RelE is a bacterial toxin from a toxin–antitoxin addiction module. The site addressed by this 71-residue minibinder comprised a helical face with exposed hydrophobic side chains and the adjoining β-strands, including the one at the toxin's N-terminus.

Target sequence: MARVIYSNAALADFERIIEFLLQQAPDSAQSALEQIRGAVTILESYPEIGRRVDGERRELVVRYGASGYVALYRFDPVHNVARILRIRHQREAGYRD

Starting binder sequence: MEQEERERLLYRYRRVIIKTKNGEILTYRAISFTDGQLIGVMPVDGNNDVEIRFIEASELSDVPYVEEDEQ

The two are predicted to dock like this:
Amino acid sequence: MARVIYSNAALADFERIIEFLLQQAPDSAQSALEQIRGAVTILESYPEIGRRVDGERRELVVRYGASGYVALYRFDPVHNVARILRIRHQREAGYRD
Amino acid sequence: MEQEERERLLYRYRRVIIKTKNGEILTYRAISFTDGQLIGVMPVDGNNDVEIRFIEASELSDVPYVEEDEQ
Repeated sequence: MARVIYSNAALADFERIIEFLLQQAPDSAQSALEQIRGAVTILESYPEIGRRVDGERRELVVRYGASGYVALYRFDPVHNVARILRIRHQREAGYRD
Repeated sequence: MEQEERERLLYRYRRVIIKTKNGEILTYRAISFTDGQLIGVMPVDGNNDVEIRFIEASELSDVPYVEEDEQ
């Protein structure tokens, strides 16, 4: 199974998403986190499942209710590591800088 | 600095030691979370990347122990 790791930018993105869920949708926070955990489990088993967006980078859509999140990641088959680079909400125009 | 931001920063730099019911002992920097789940952040050797672990309260054998080592 592939190892899943996060860049510092992805960690910051993840923390922002957690804060949003706890403040704006606290009743849904556990369900949303279970969906995000499920997506990580998918990457461990199927690291190439995400749609390729350029030479090395892929995107995986993580559904949560009527919306979802998008994880930008890169898979290193030599070391069997999926490195998550950024995470955004589906309604965001792009990744935050 | 607002109190909430200060508390969050303190959590991000504190080490938390947990013991799972499977006997695994984990050391990580915690992101505080409520309602039966902890989210642990552990550095990956050789770079600035991290692993994120989702830890259910049912997986713990004891209350998490927080080391005070920001000296």

All structures and outcomes below were computed by structure prediction, and none was measured experimentally.

In the starting model, the binder's fourth strand paired with the target through a backbone hydrogen bond from Val50 to target Tyr6. Binder Ile39, Ile52 and Phe54 gathered around target Phe14, while binder Asp49, Glu51 and Glu56 formed salt bridges with target Arg83, Arg3 and Arg37, respectively. Each step was compared with the template, the best design up to that point.

## Step 1: Phe54Ile

Phe54, on the binder's fourth strand, packed against target Phe14 and Arg37. Its replacement with isoleucine reduced predicted binding. The complex could not be modelled with confidence, possibly because this interface relied on the broad aromatic ring to cover Phe14.

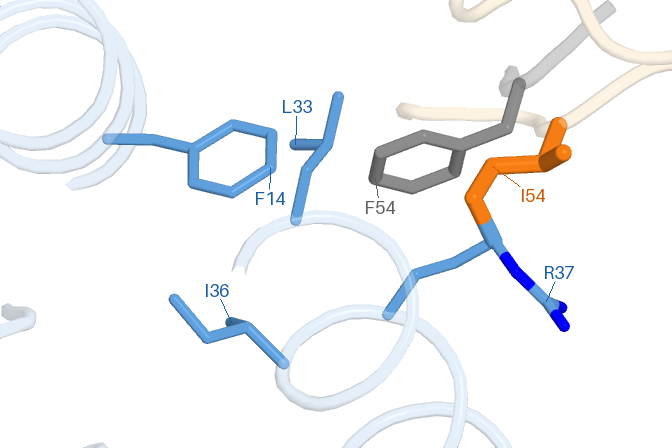
Phe54Ile near target Phe14, Leu33 and Arg37, with the old side chain in gray, the new one in orange and target residues in blue. Only one of the repeated predictions is pictured each time, with dashes for its possible hydrogen bonds; the discussion ignores those that don't recur across predictions.

## Step 2: Gln37Met, Ile39Thr and Glu51Pro

On the binder's third strand, Gln37 grazed target Leu33, Glu34 and Arg37, and Ile39 rested on target Phe14 and Leu33; on the fourth, Glu51 paired with target Arg3. The three replacements were together disfavored by the calculation, and no reliable pose emerged. Threonine brings polarity to a hydrophobic contact and proline can disrupt a strand, but their effects were not separated.

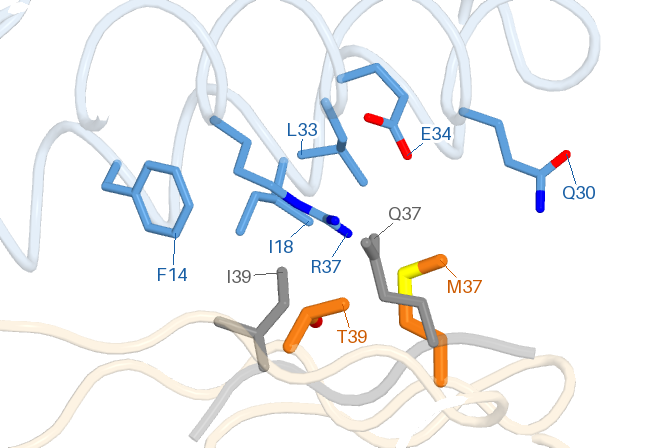
Gln37Met and Ile39Thr near target Phe14, Leu33 and Arg37, with the variant superimposed on the template's pose.

## Step 3: Arg12Lys

Arg12, in the binder's first helix, lightly touched target Glu15. With lysine there, predicted binding was essentially unchanged. The new residue brushed target Glu15 and Glu19, apparently preserving a loose, peripheral association of opposite charges.

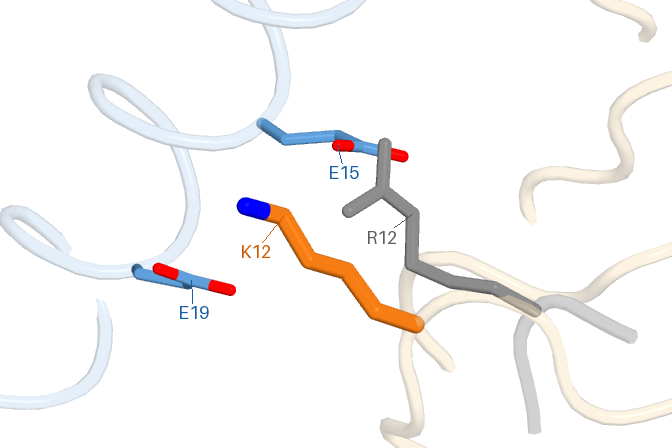
Arg12Lys beside target Glu15 and Glu19.

## Step 4: Glu56Ser

Glu56, on the binder's fourth strand, lay against target Arg37 and formed a salt bridge with it. Shortening it to serine left predicted binding about the same. Serine made no persistent contact, suggesting that the bridge contributed little, as is common for ion pairs exposed to water.

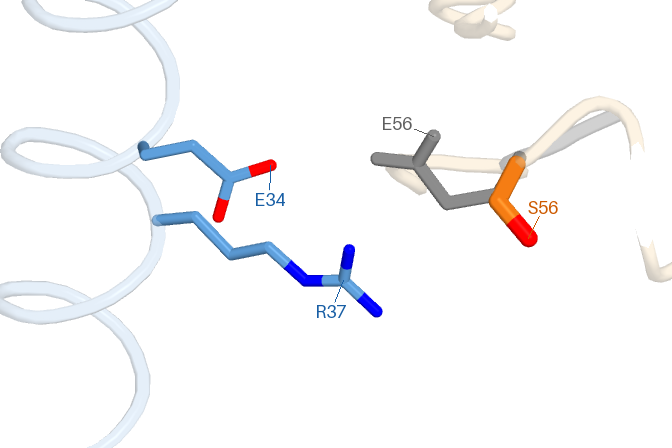
Glu56Ser near target Glu34 and Arg37.

## Step 5: Asp49Ile, Glu51Arg and Phe54Trp

All three replacements lay on the binder's fourth strand. Asp49 had contacted target Ile5 and Tyr6 and bridged to Arg83, Glu51 had paired with target Arg3, and Phe54 had met target Phe14 and Arg37. Predicted binding was reduced, with no dependable placement of the binder. Lost salt bridges, repulsion near target Arg3 and the bulk of tryptophan were all plausible causes.

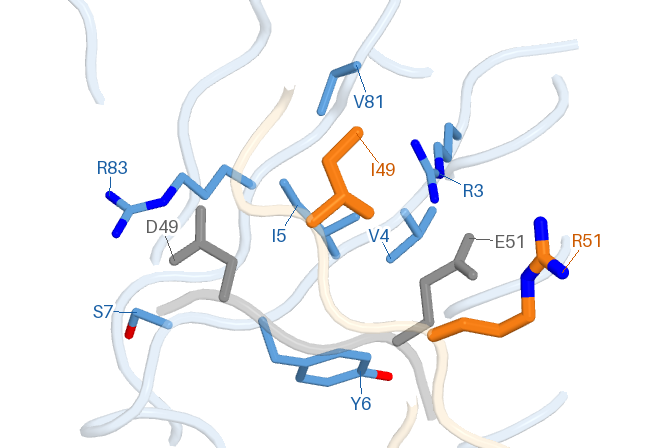
Asp49Ile and Glu51Arg near target Arg3, Ile5, Tyr6 and Arg83, with the variant overlaid on the template's pose.

## Step 6: Phe54Leu

The binder's Phe54 ring, lying against target Phe14 and Arg37, was exchanged for leucine. The calculation disfavored this replacement and left the pose uncertain. Taken with step 1, this suggested that a smaller aliphatic side chain could not stand in for the ring in this template, whatever its branching.

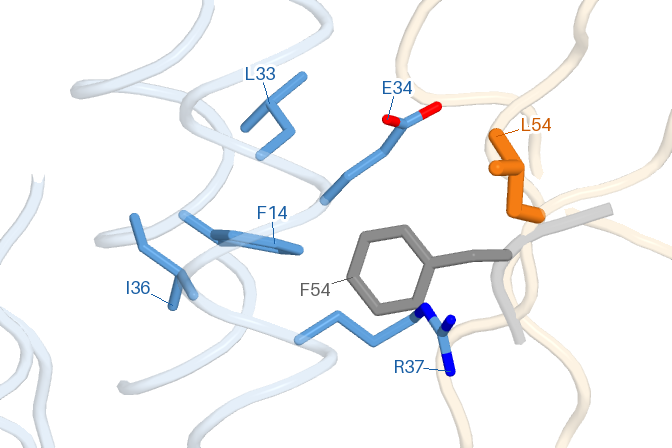
Phe54Leu near target Phe14, Leu33 and Arg37.

## Step 7: Asn48Ser

Asn48, at the start of the binder's fourth strand, made only glancing contact with target Asn8. Serine had no appreciable effect on predicted binding. It kept the same light contact, so either small polar side chain seemed adequate.

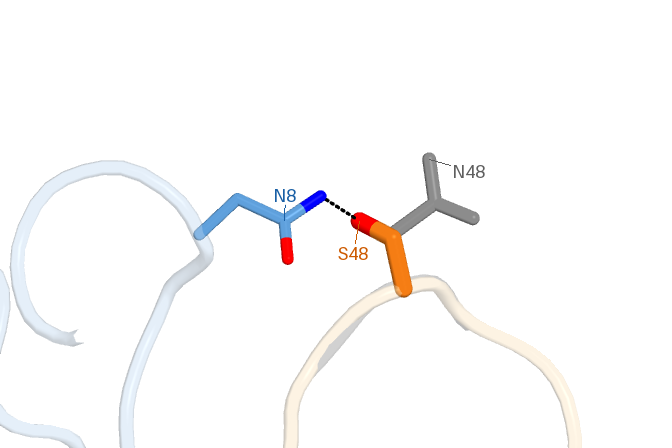
Asn48Ser beside target Asn8.

## Step 8: Ile52Tyr

Ile52, on the binder's fourth strand, sat against target Tyr6 and Phe14. Tyrosine in its place reduced predicted binding, and the model gave no trustworthy complex. The larger ring and its hydroxyl probably fitted poorly in a hydrophobic space so close to the paired strands.

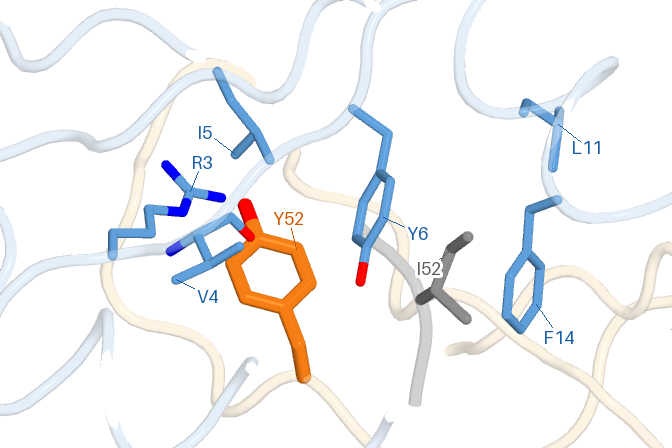
Ile52Tyr near target Tyr6, Leu11 and Phe14, with the variant superimposed on the template's pose.

## Step 9: Glu51Met

Binder Glu51, the salt-bridge partner of target Arg3, became methionine. Predicted binding was effectively unchanged. Methionine skimmed target Arg3, Val4 and Ile5, indicating that the charge was dispensable and that its loss alone was unlikely to explain steps 2 and 5.

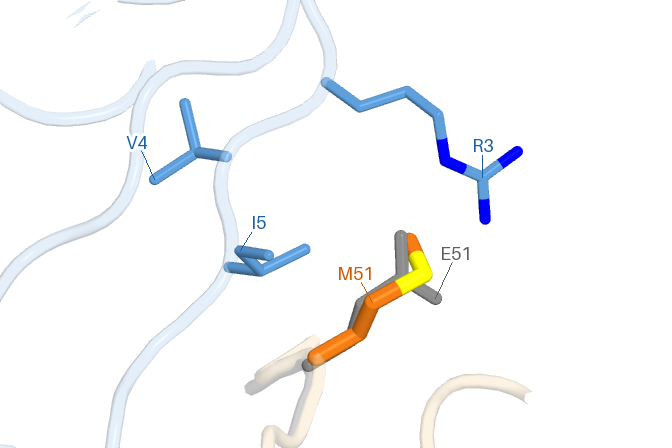
Glu51Met alongside target Arg3, Val4 and Ile5.

## Step 10: Thr34Val

Thr34, on the binder's second strand, made marginal contact with target Leu22. Replacement with valine greatly improved predicted binding, and this variant became the template. Val34 packed against target Ala29, Gln30 and Leu33, and neighboring binder Asp35 gained contact with Gln30. Valine resembles threonine in shape but carries a methyl group in place of the hydroxyl, which probably let the strand settle onto this largely nonpolar helical patch without burying a polar group.

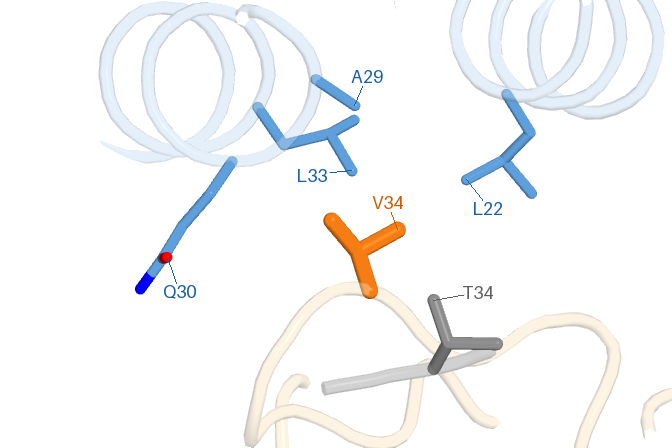
Thr34Val among target Leu22, Ala29, Gln30 and Leu33.

## Step 11: Ile39Val

In the new template, Ile39 on the binder's third strand packed against target Ile18. Trimming it to valine was disfavored by the calculation. Val39 contacted target Phe14 instead, suggesting that isoleucine's extra carbon was needed to reach Ile18 and fill the space between the proteins.

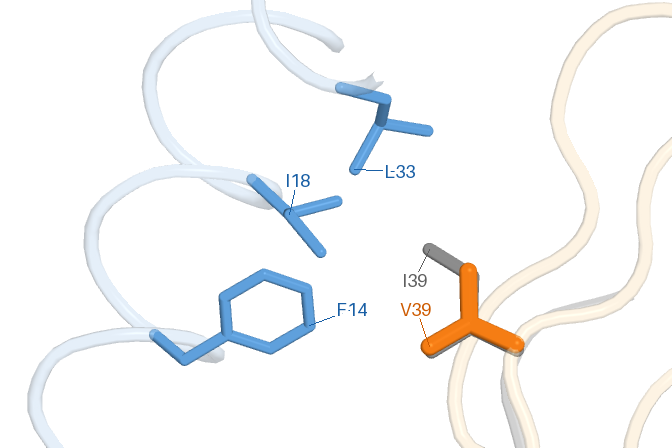
Ile39Val near target Phe14, Ile18 and Leu33.

## Step 12: Phe54Ile

Binder Phe54, still resting on target Phe14 and Arg37, was replaced with isoleucine, now in the presence of Val34. Predicted binding improved, and the replacement was carried forward. Ile54 packed against target Leu33 and Arg37.

The same replacement had been disfavored in step 1, and the two templates differed only at position 34. Val34 may have anchored the binder well enough to make the ring unnecessary, allowing isoleucine to join the hydrophobic cluster around target Leu33.

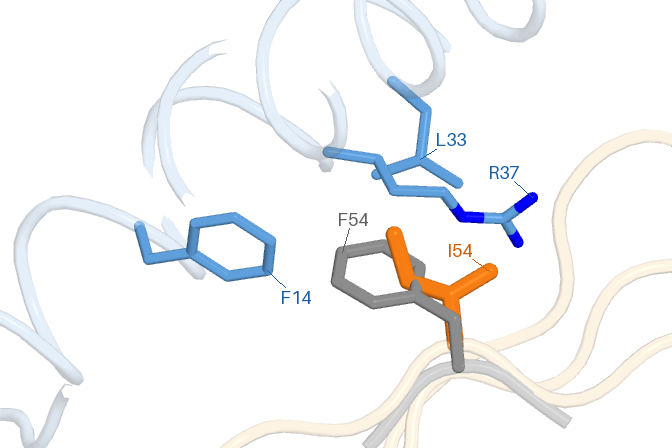
Phe54Ile near target Phe14, Leu33 and Arg37.

## Step 13: Ser32Ala

Ser32, on the binder's second strand, lightly contacted target Ile18 and Leu22. With alanine, predicted binding was sharply reduced. Ala32 brushed only Ile18, while binder Val41 gained packing against target Leu11. These small shifts did not account for so large a loss, although the hydroxyl may have supported the binder's local structure.

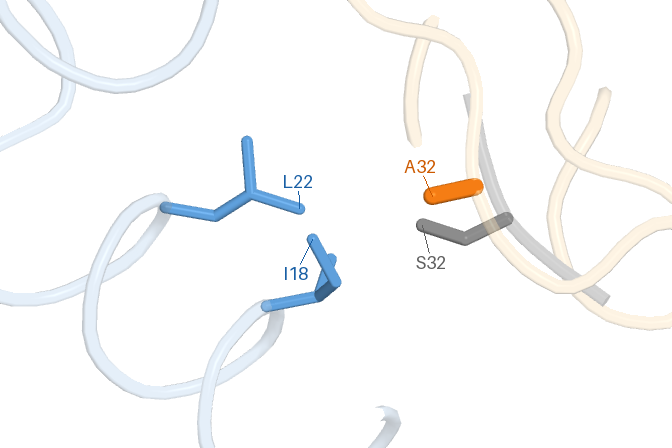
Ser32Ala beside target Ile18 and Leu22.

## Step 14: Asp45Asn, Asn47Gly and Ala57Met

Asp45, Asn47 and Ala57 all lay in binder loops without lasting target contact. Their joint replacement was favored by the calculation and supplied the next template. Binder Gly47 and Asn48 each formed a backbone hydrogen bond to target Asn8, and Asn45 grazed target Ile5. Met57 made no steady contact, and the bridge from binder Glu56 to target Arg37 disappeared. Glycine's flexibility may have helped the loop turn toward Asn8, but none of the three replacements was tested alone.

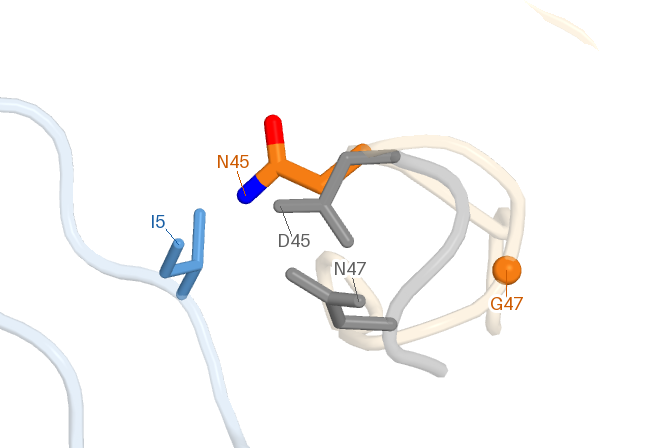
Asp45Asn and Asn47Gly with target Ile5, the earlier binder being overlaid on the new pose.

## Step 15: Pro64Glu

Pro64 occupied a loop near the binder's C-terminus and had no stable contact with the target. Glutamate there caused a large reduction in predicted binding. It made no steady contact either, yet binder Ile31, Val34 and Asp49 lost their packing against target Glu15, Gln30 and Tyr6, respectively, while binder Val41 and Ile52 gained contact with target Leu11. The effect was presumably indirect, with proline's rigidity perhaps helping to hold the binder in shape.

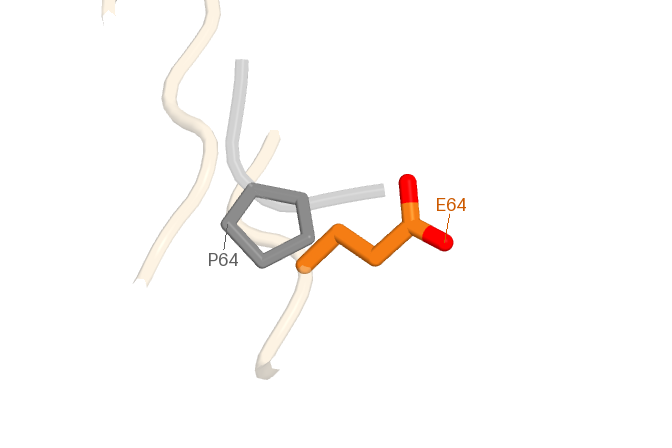
Pro64Glu, with no target residue near enough to be drawn.

## Step 16: Arg12Lys

In this template, Arg12 in the binder's first helix had no sustained target contact. Lysine left predicted binding about where it was, so arginine was retained. Lys12 also stayed clear of the target, although binder Val34 lost its packing against target Leu22. As in step 3, the position appeared indifferent to which basic residue it carried.

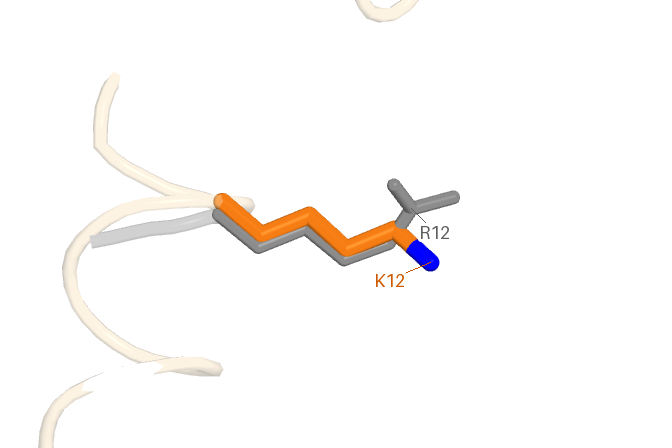
Arg12Lys, with no target residue within drawing distance.

## The resulting design and the target's preferences

The best design overall came from step 14 and carried Thr34Val, Asp45Asn, Asn47Gly, Phe54Ile and Ala57Met. Its predicted binding was greatly improved over the start, and its interface was modelled with confidence.

Final binder sequence: MEQEERERLLYRYRRVIIKTKNGEILTYRAISFVDGQLIGVMPVNGGNDVEIRIIEMSELSDVPYVEEDEQ

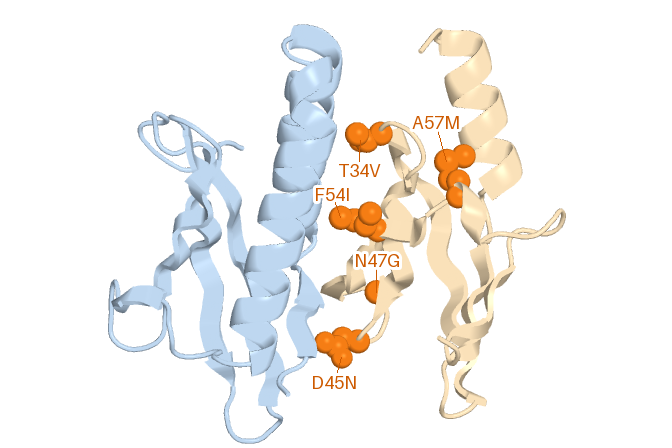
The final complex, with the target in pale blue, the binder in pale orange and side chains that differ from the start as orange spheres.

The predictions favored branched hydrophobic side chains across the target's helical face. Binder Val34 covered target Leu22, Ala29, Gln30 and Leu33; Ile39 met target Phe14, Ile18 and Leu33; and Ile52 lay against target Tyr6 and Phe14. At position 54, phenylalanine was preferred in the starting design, but isoleucine, contacting target Leu33 and Arg37, was preferred once Val34 was present.

Along the target's N-terminal strand and the start of the following helix, the favored design made backbone hydrogen bonds from Val50 to target Tyr6 and from Gly47 and Asn48 to target Asn8. It also kept the bridge from Asp49 to target Arg83, whose importance was never isolated. The salt bridges from binder positions 51 and 56 each appeared dispensable.

The calculations argued against a polar threonine at binder position 34, a shorter side chain at 39 and a bulky tyrosine at 52, and, less conclusively, against proline or arginine at 51. They also favored keeping Ser32 and Pro64, whose replacement greatly reduced predicted binding even though they touched the target little or not at all.